Designing a minibinder against a Nannocystis response regulator receiver domain

This site posed a problem of mixed chemistry: a binder had to cover a largely helical patch of leucines and valines while accommodating the lysines and acidic side chains around it. The target was a response regulator receiver domain-containing protein from Nannocystis, and the starting design was a 70-residue helical minibinder. All structures and effects described here were computed, and none was measured by experiment.

Target sequence: MTRCAIQQPVLAGVVIERPVSVLVVDGEPKTASVLVKLLRVDGFVVEVAADAAAAEARVERGPRPDVLVMDVSPARAGEVETLRRIHARHPTLRLVLVTAHPQVAERLALGAAPGCRIVTKPLDYAGLLRLLDGGA

Starting binder sequence: MKKFSEKNKELYREVIKAALEGGDPQAVVRNLTTAAELEDFGDFVEQELGDTEKARQILLEVFSLLQQMQ

In silico complex, binder last:
């Protein structure tokens, strides 16, 4: 039973677990570059995958990240299948799915599974932090 | 330690000033036009300012502006 991804919202004097690890799937390279730097400044360990297939390969190779952040604007059929496969095999990996088309993501039930969240573009960074700090 | 050209350092400091002072958002984006430039800018901010609230504030403003232009 692992609690490594849980952050304490109270002062840093509590037991420091390992930093939360985030895998960012690069949908828009310019914004992804800045997001990665922001997350690192805020104490996250961040890696980048070029697409969903690369993300799946990285998750399978290990060690598993705590959170996958992926742009699904739009979610292509192959990406949806890849995300479902990742979730089925790694149910404790949290998914944060960023989209300009939340109605499409809802119809595809992308946010229905436990630990999956849909976030509408433009990405509110404070909102992202609350999701990352909140755990699954 | 990453080295930066003097030209790039000057441009990046202009971007930092604009982000912190609420200057012209277009000046920020005009100076950072590619993913490689944004990565280099991020490395500059991280190296010059470290893990500080100011660095975070700059990166957050640039992130916000980039999304507005998509």
């Amino acid at each position: 039973m692992t609690r490594c991804a849980i952050q304490q919202p109270v002062l840093a004097g509590v037991v420091i677990e390992r930093p939360v690890s985030v895998l960012v799937v690069d949908g828009e390279p310019k914004t992804a570059s800045v997001l990665v730097k922001l997350l690192r400044v805020d104490g996250f360990v961040v890696e980048v995958a070029a697409d969903a297939a690369a993300a799946e390969a990285r998750v399978e190779r290990g060690p598993r990240p705590d959170v996958l952040v992926m742009d699904v604007s739009p979610a292509r059929a192959g990406e949806v299948e890849t995300l479902r496969r990742i979730h089925a095999r790694h149910p404790t990996l949290r998914l944060v799915l960023v989209t300009a088309h939340p109605q499409v993501a809802e119809r595809l039930a992308l946010g229905a599974a436990p630990g999956c969240r849909i976030v509408t573009k433009p990405l509110d960074y404070a909102g992202l932090l609350r999701l990352l700090d909140g755990g699954a | 330690m990453k080295k930066f050209s003097e030209k790039n350092k000057e441009l990046y400091r202009e971007v930092i000033k604009a982000a912190l002072e609420g200057g012209d958002p277009q000046a920020v984006v005009r100076n950072l036009t590619t993913a490689a430039e944004l990565e280099d800018f991020g490395d500059f901010v991280e190296q010059e300012l470290g893990d500080t609230e100011k660095a975070r504030q700059i990166l957050l403003e640039v992130f916000s502006l980039l999304q507005q232009m998509q």

The binder met the site mainly with helices 3 and 4. Each mutant was made from the running best, initially this starting design, and compared with it. Substitutions always refer to the binder.

The first mutant combined Thr34→Trp and Gln70→His. Thr34 had grazed target Lys30, while Gln70 lay against target Glu28 and hydrogen-bonded to Thr31. The pair left the binder weaker in the prediction. Neither new ring found a steady partner, and binder Ala35 lost its packing, so the missing hydrogen bond was probably only part of the cost.

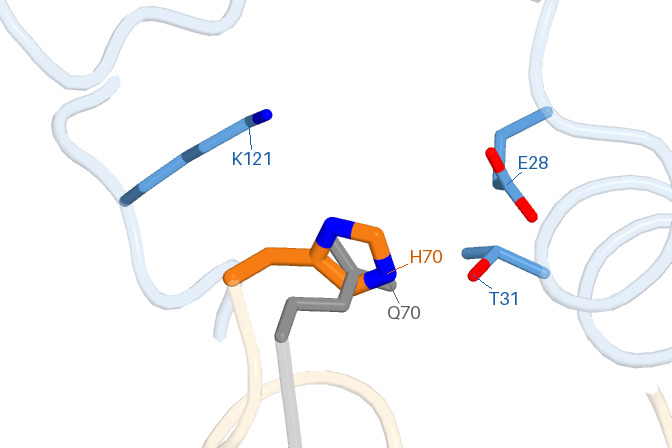
Gln70→His near target Glu28, Thr31 and Lys121, with the old side chain in gray, the new one in orange and target residues in blue. Throughout, dashed lines are the polar contacts of just the one model drawn; some don't hold up in repeat predictions, and the text doesn't count them.

Leu60→Tyr and Leu66→Pro replaced helix 4 leucines that had packed on target Leu38 and Tyr125, and on Lys30 and Val34, respectively. Together they were predicted to be highly detrimental to binding. No reliable pose emerged. Proline lacks the backbone NH that a helix needs and was an obvious suspect, though the bulkier tyrosine may have contributed.

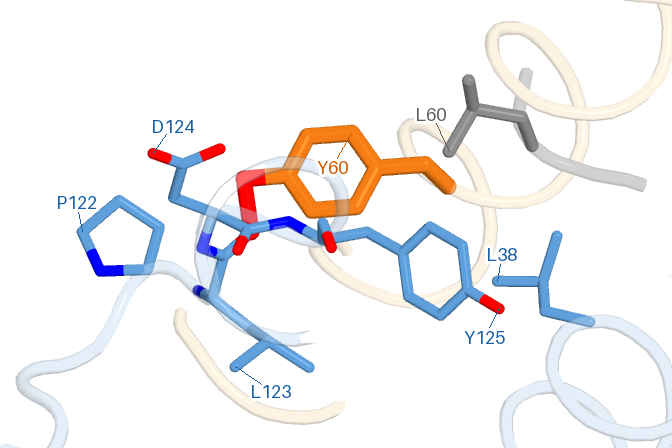
Leu60→Tyr beside target Leu38, Leu123 and Tyr125.

Next came Asp43→Thr, Leu59→Gln and Leu66→Gln. Asp43 had formed a salt bridge with target Lys37, Leu59 had rested on Lys37 and Leu38, and Leu66 on Lys30 and Val34. Swapping these in was expected to give a much weaker binder. The complex could not be modelled with confidence, plausibly because a charge pair vanished while polar amides replaced hydrophobic packing.

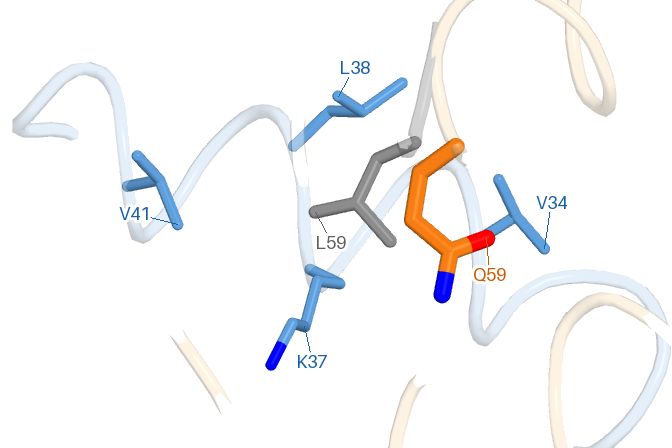
Leu59→Gln among target Val34, Lys37, Leu38 and Val41.

Ala35→Asn, Leu60→Tyr and Gln67→Tyr were tried together. Ala35 had touched target Pro29 and Lys30, and Leu60 target Leu38 and Tyr125; Gln67 had packed on Pro122 and Leu123, hydrogen-bonding to the latter's backbone. This combination worsened computed binding greatly. With no dependable pose, I could only suspect crowding, since every side chain had grown.

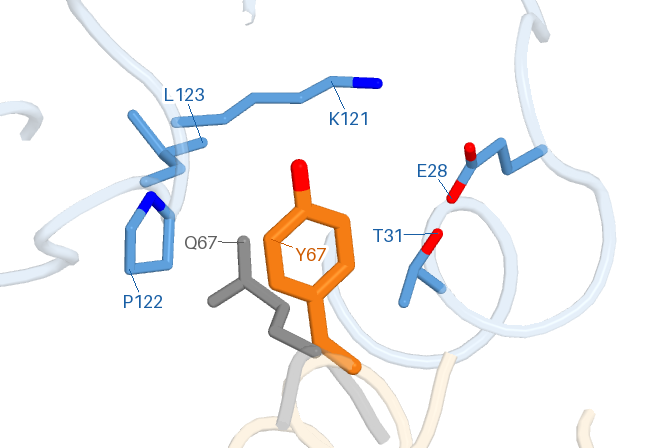
Gln67→Tyr laid onto the earlier design's pose, near target Thr31, Pro122 and Leu123.

Phe63→Arg came with Gln70→Trp. Phe63 had sat in the middle of the site against target Thr31, Val34, Leu35, Leu38, Leu123 and Tyr125, with Gln70 at the edge by Glu28 and Thr31. The mutant was a far weaker binder by prediction, and its placement was uncertain. Burying a charge among those hydrophobic residues would be costly, although the tryptophan's share was not separable.

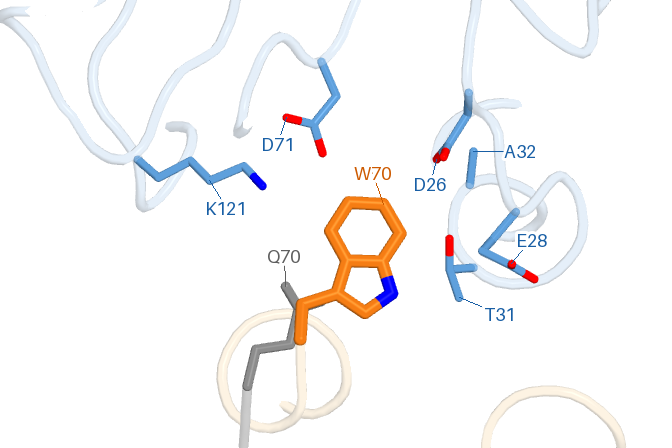
Gln70→Trp near target Asp26, Glu28, Thr31 and Lys121.

Another mutant carried Glu39→Arg, Leu59→Ile and Gln67→Lys. Glu39 had brushed target Ser33 and Lys37, Leu59 had packed on Lys37 and Leu38, and Gln67 had held the Leu123 backbone. The set was predicted to harm binding severely, and no convincing pose was found. Added positive charge near the target's lysines, or isoleucine's branching close to the backbone, might have been responsible.

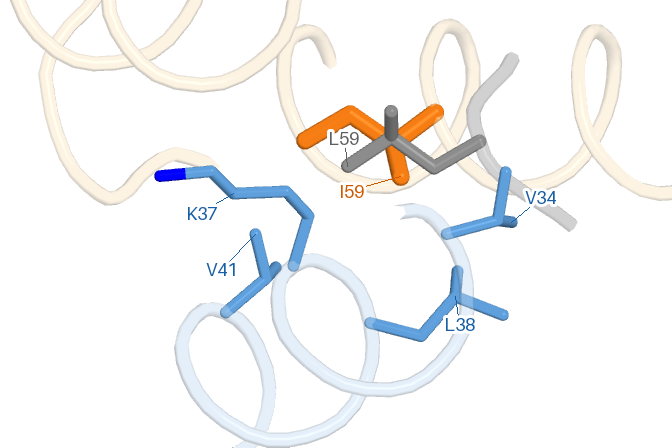
Leu59→Ile facing target Val34, Lys37, Leu38 and Val41.

Asp43→Glu, Leu59→Phe and Gln67→Val altered the salt bridge to target Lys37, the packing on Lys37 and Leu38, and the hydrogen bond to Leu123. Swapping them in was expected to leave an about equally good binder. Phe59 kept the leucine's partners, whereas Glu43 and Val67 only skimmed the target. Either those polar bonds were dispensable, or the larger hydrophobic ring made up for them.

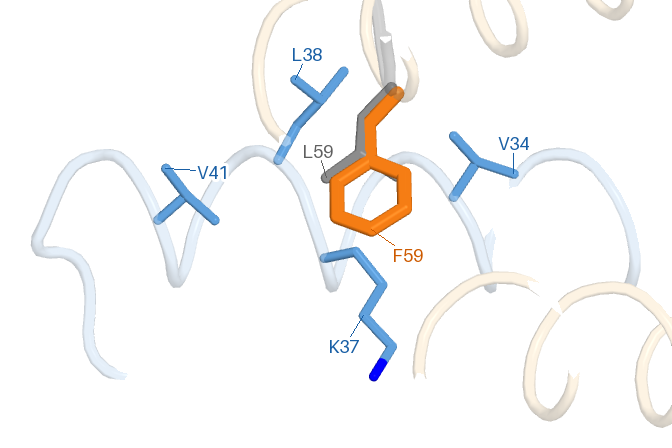
Leu59→Phe with target Val34, Lys37, Leu38 and Val41.

In the mutant with Leu32→Ile, Ala35→Tyr and Glu46→Arg, the old residues had respectively grazed target Lys30, packed on Pro29 and Lys30, and paired with Lys37. These substitutions made modelled binding much worse. Ile32 and Tyr35 made no lasting contact, and binder Leu38 left target Lys30. Arg46 still lay on Lys37 but came close to target Arg40, suggesting that repulsion had replaced attraction.

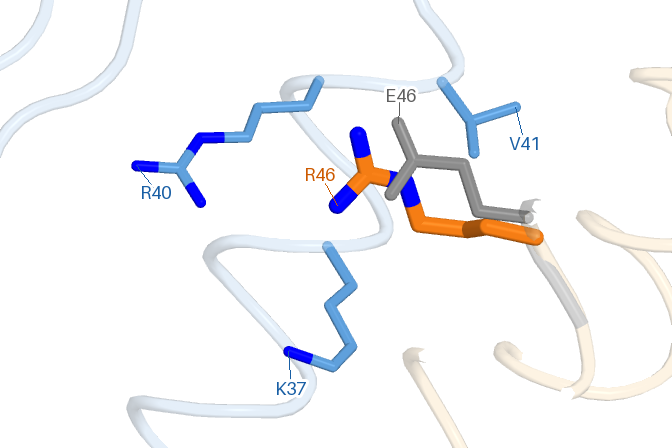
Glu46→Arg near target Lys37, Arg40 and Val41.

Glu14→Lys, Gly42→Ala and Asp51→Pro followed. Glu14, in helix 1, had no steady contact, Gly42 had just reached target Lys37, and Asp51, in a loop, had just reached Val41. The result was predicted to be a stronger binder and became the running best. Ala42 and binder Glu46 now packed on Lys37, and binder Thr33 gained a backbone hydrogen bond to Lys30, though Phe63 slipped off target Val34. Lys14 and Pro51 added no contacts. The new methyl probably filled a gap and steadied helix 3, but it was not tested alone.

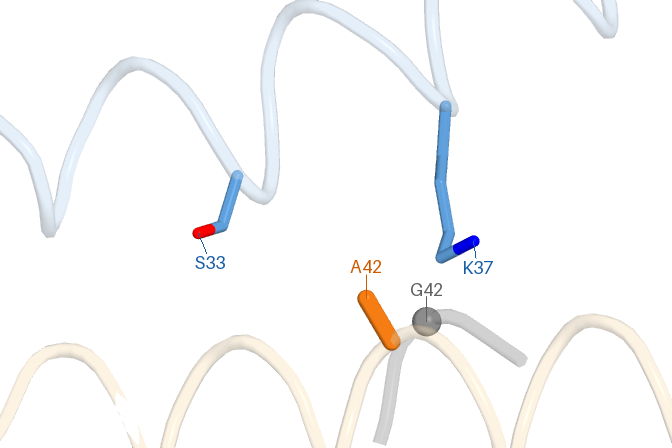
Gly42→Ala beside target Ser33 and Lys37.

On that background, Glu39→Ile, Glu46→Arg and Leu59→Arg replaced a light touch on target Ser33, the salt bridge to Lys37, and packing on Val34, Lys37 and Leu38. They were predicted to be very damaging to binding, and gave no trustworthy pose. Arginines converging on target Lys37, one in a hydrophobic position, seemed the likeliest cause.

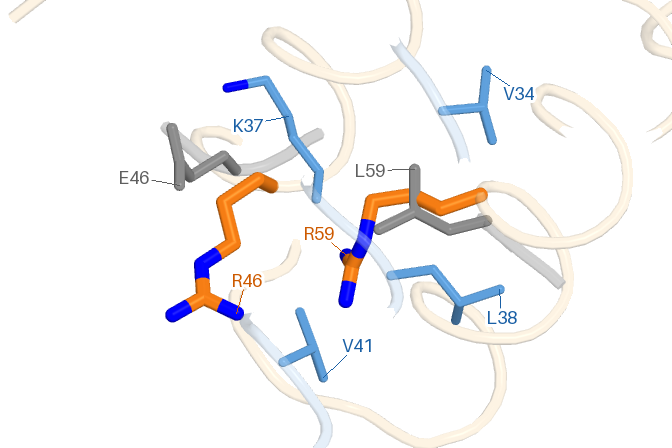
Leu59→Arg and Glu46→Arg laid onto the earlier design's pose, by target Val34, Lys37, Leu38 and Val41.

Asn8→Ser changed a helix 1 residue with no steady contact, and Glu46→Asp shortened an acid that had packed on and paired with target Lys37. Swapping in both was expected to strengthen binding, and they were carried forward. Ser8 stayed off the target, and Asp46 kept the packing without the salt bridge. Binder Asp43 now packed on Lys37, and Glu39 lay on Lys30 and hydrogen-bonded to Ser33, while binder Thr33, Ala35 and Leu38 gave up contacts around Pro29 and Lys30. Helix 3 may have settled differently, but these trades did not clearly explain the gain.

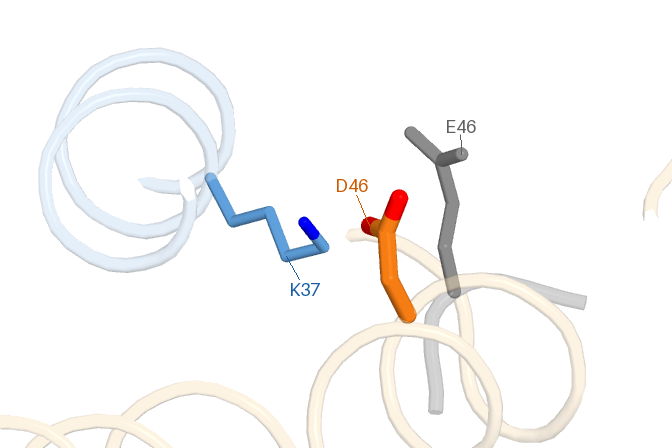
Glu46→Asp next to target Lys37.

Ala42→Trp, Leu59→Phe and Gln70→Asn changed residues that had lain on target Lys37, on Lys37 and Leu38, and on Glu28 and Thr31. The combination sharply worsened predicted binding. Yet Trp42 reached target Ser33 and Val34, Phe59 added Val41, and Asn70 hydrogen-bonded to both Glu28 and Thr31. Binder Glu39 and Asp43 lost packing, however. Since Phe59 had been tolerated earlier, I suspected the tryptophan of wedging helix 3 away, perhaps by crowding against the phenylalanine.

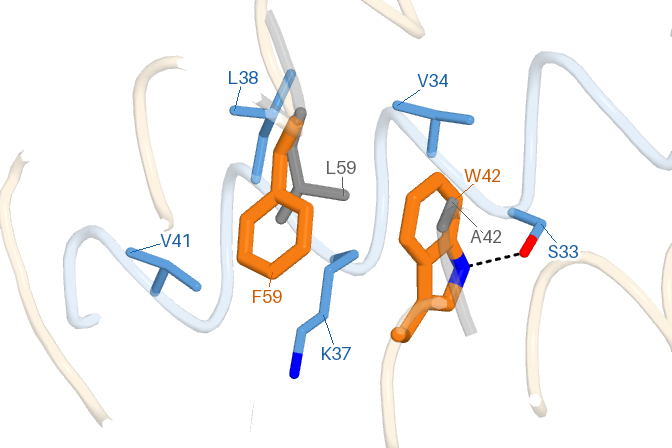
Leu59→Phe and Ala42→Trp around target Ser33, Val34, Lys37, Leu38 and Val41.

Ala36→Asp, Glu39→Lys and Pro51→Glu placed new charges at the rim. Ala36 had grazed target Lys30, Glu39 had engaged Lys30 and Ser33, and Pro51 by now packed on Val41. The mutant was computed to be about as good a binder as the running best, which was retained. Asp36 formed a salt bridge with Lys30 and Glu51 packed on Arg40 and Val41, while Lys39 kept its packing but lost the hydrogen bond to Ser33. Gains and losses may have cancelled, or such exposed contacts may have been worth little.

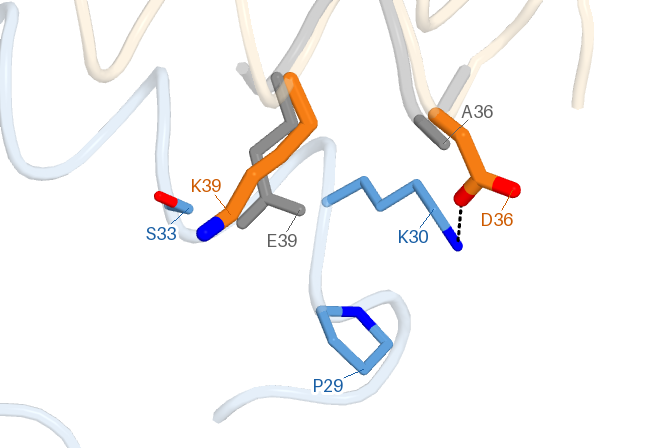
Glu39→Lys and Ala36→Asp near target Pro29, Lys30 and Ser33.

Asp46→Ala, Arg56→Glu and Phe63→Gln affected the packing on target Lys37, the salt bridge to target Asp42, and the ring in the hydrophobic centre. They were predicted to be strongly detrimental. Ala46 still touched Lys37, but Glu56 faced Asp42 with like charge, and Gln63 retained only target Leu38. Repulsion and an underfilled centre probably both mattered.

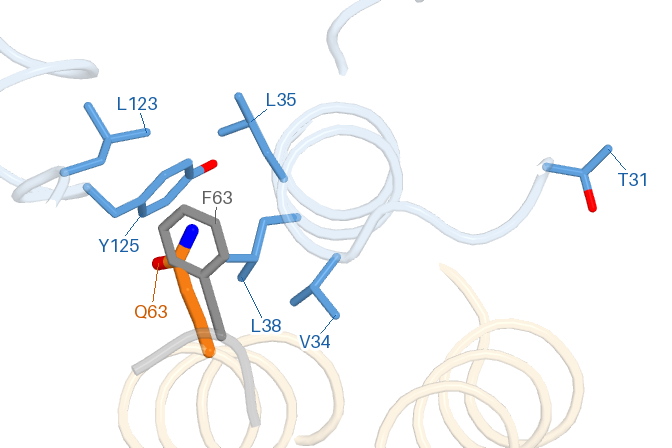
Phe63→Gln amid target Thr31, Val34, Leu35, Leu38, Leu123 and Tyr125.

With Ala35→Glu, Leu60→Trp and Gln70→Leu, the old residues had been brushing target Lys30, packing on Leu38 and Tyr125, and hydrogen-bonding to Thr31. Swapping these in was expected to leave a weaker binder. Glu35 packed on Lys30 and Trp60 extended to target Ala126, but Leu70 hardly met Glu28 or Thr31, and binder Leu66 left Lys30. The extra surface apparently did not repay the looser end of helix 4.

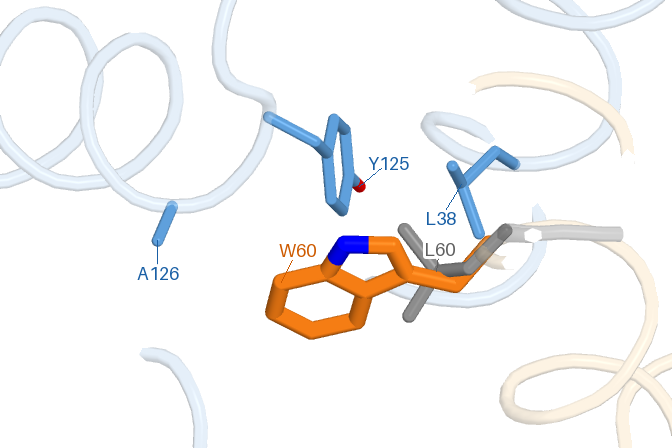
Leu60→Trp against target Leu38, Tyr125 and Ala126.

Lys3→His, Ala36→Asp and Ala42→Gly replaced a residue with no steady contact, one grazing target Lys30, and the methyl on target Lys37. The set worsened modelled binding. His3 and Asp36 held no contacts, Gly42 scarcely reached Lys37, and binder Glu39 lost Lys30 and Ser33. Asp36 had been tolerated before, so this pointed again, without proof, to the value of alanine at 42.

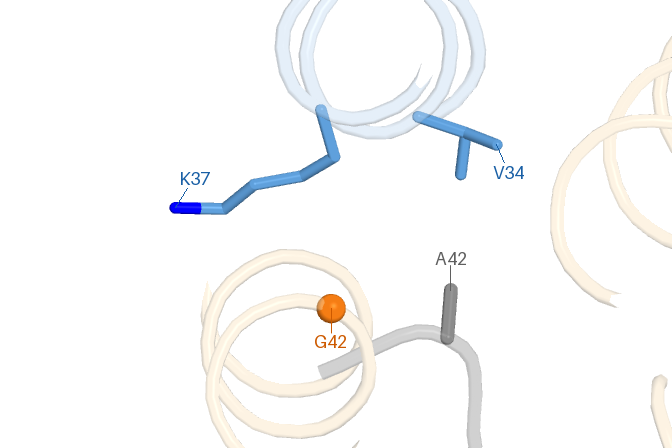
Ala42→Gly beside target Val34 and Lys37.

Ala36→Ser, Glu39→Ala and Glu61→Phe were then combined. Ala36 had skimmed target Lys30, Glu39 had packed on Lys30 and hydrogen-bonded to Ser33, and Glu61 had no steady partner. The mutant was predicted to bind more strongly and became the running best. Ser36 still only skimmed Lys30, Ala39 kept Lys30 but released Ser33, and Phe61 stayed off the target. Binder Leu59 gained Val34 as Leu66 lost Lys30. Alanine may have favored the helix, but the contacts offered no clear explanation.

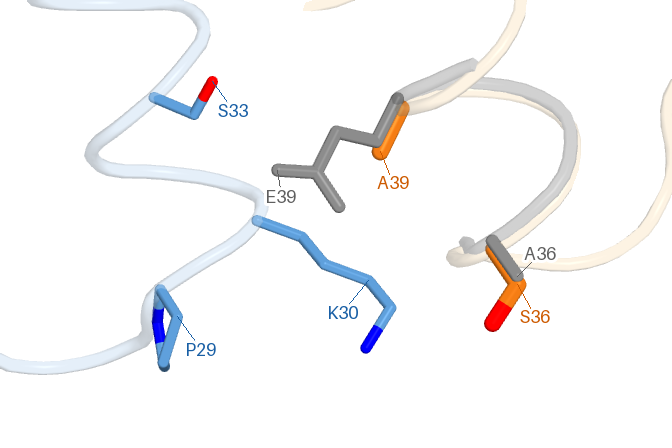
Glu39→Ala and Ala36→Ser near target Pro29, Lys30 and Ser33.

That mutant was the best overall, with a confidently modelled interface and far better predicted binding than the start. It carried Asn8→Ser, Glu14→Lys, Ala36→Ser, Glu39→Ala, Gly42→Ala, Glu46→Asp, Asp51→Pro and Glu61→Phe.

Final binder sequence: MKKFSEKSKELYRKVIKAALEGGDPQAVVRNLTTASELADFADFVDQELGPTEKARQILLFVFSLLQQMQ

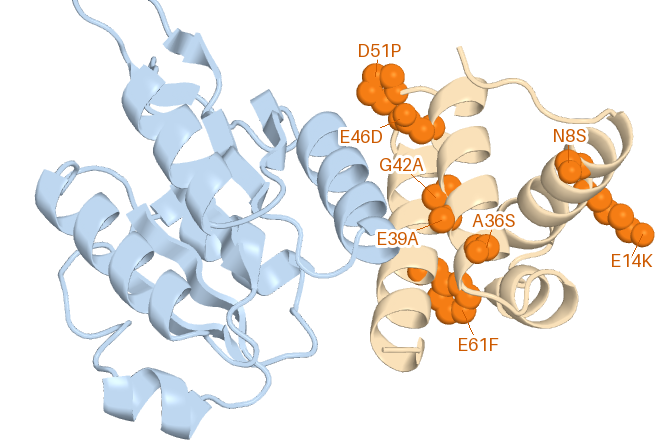
The final complex, with the target in pale blue, the binder in pale orange and side chains that differ from the start as orange spheres.

For this target, the predictions favored an intact hydrophobic face on binder helix 4: Phe63 at the centre, with Leu59, Leu60, Val62 and Leu66 covering target Val34, Leu38 and Tyr125. At the edges they favored binder Arg56 opposite target Asp42, acids at 43 and 46 beside target Lys37, and Gln70 bonding to Thr31. Gln67 held the target's Leu123 backbone, although valine was tolerated there in one combination. Small residues suited helix 3, particularly alanine at binder positions 35, 39 and 42.

Because substitutions always came in groups, these preferences remained inferences. The predictions argued against polar or charged residues in the hydrophobic centre, proline within helix 4, large rings at binder positions 35, 42 and 60, and like charges facing target Lys37, Arg40 or Asp42.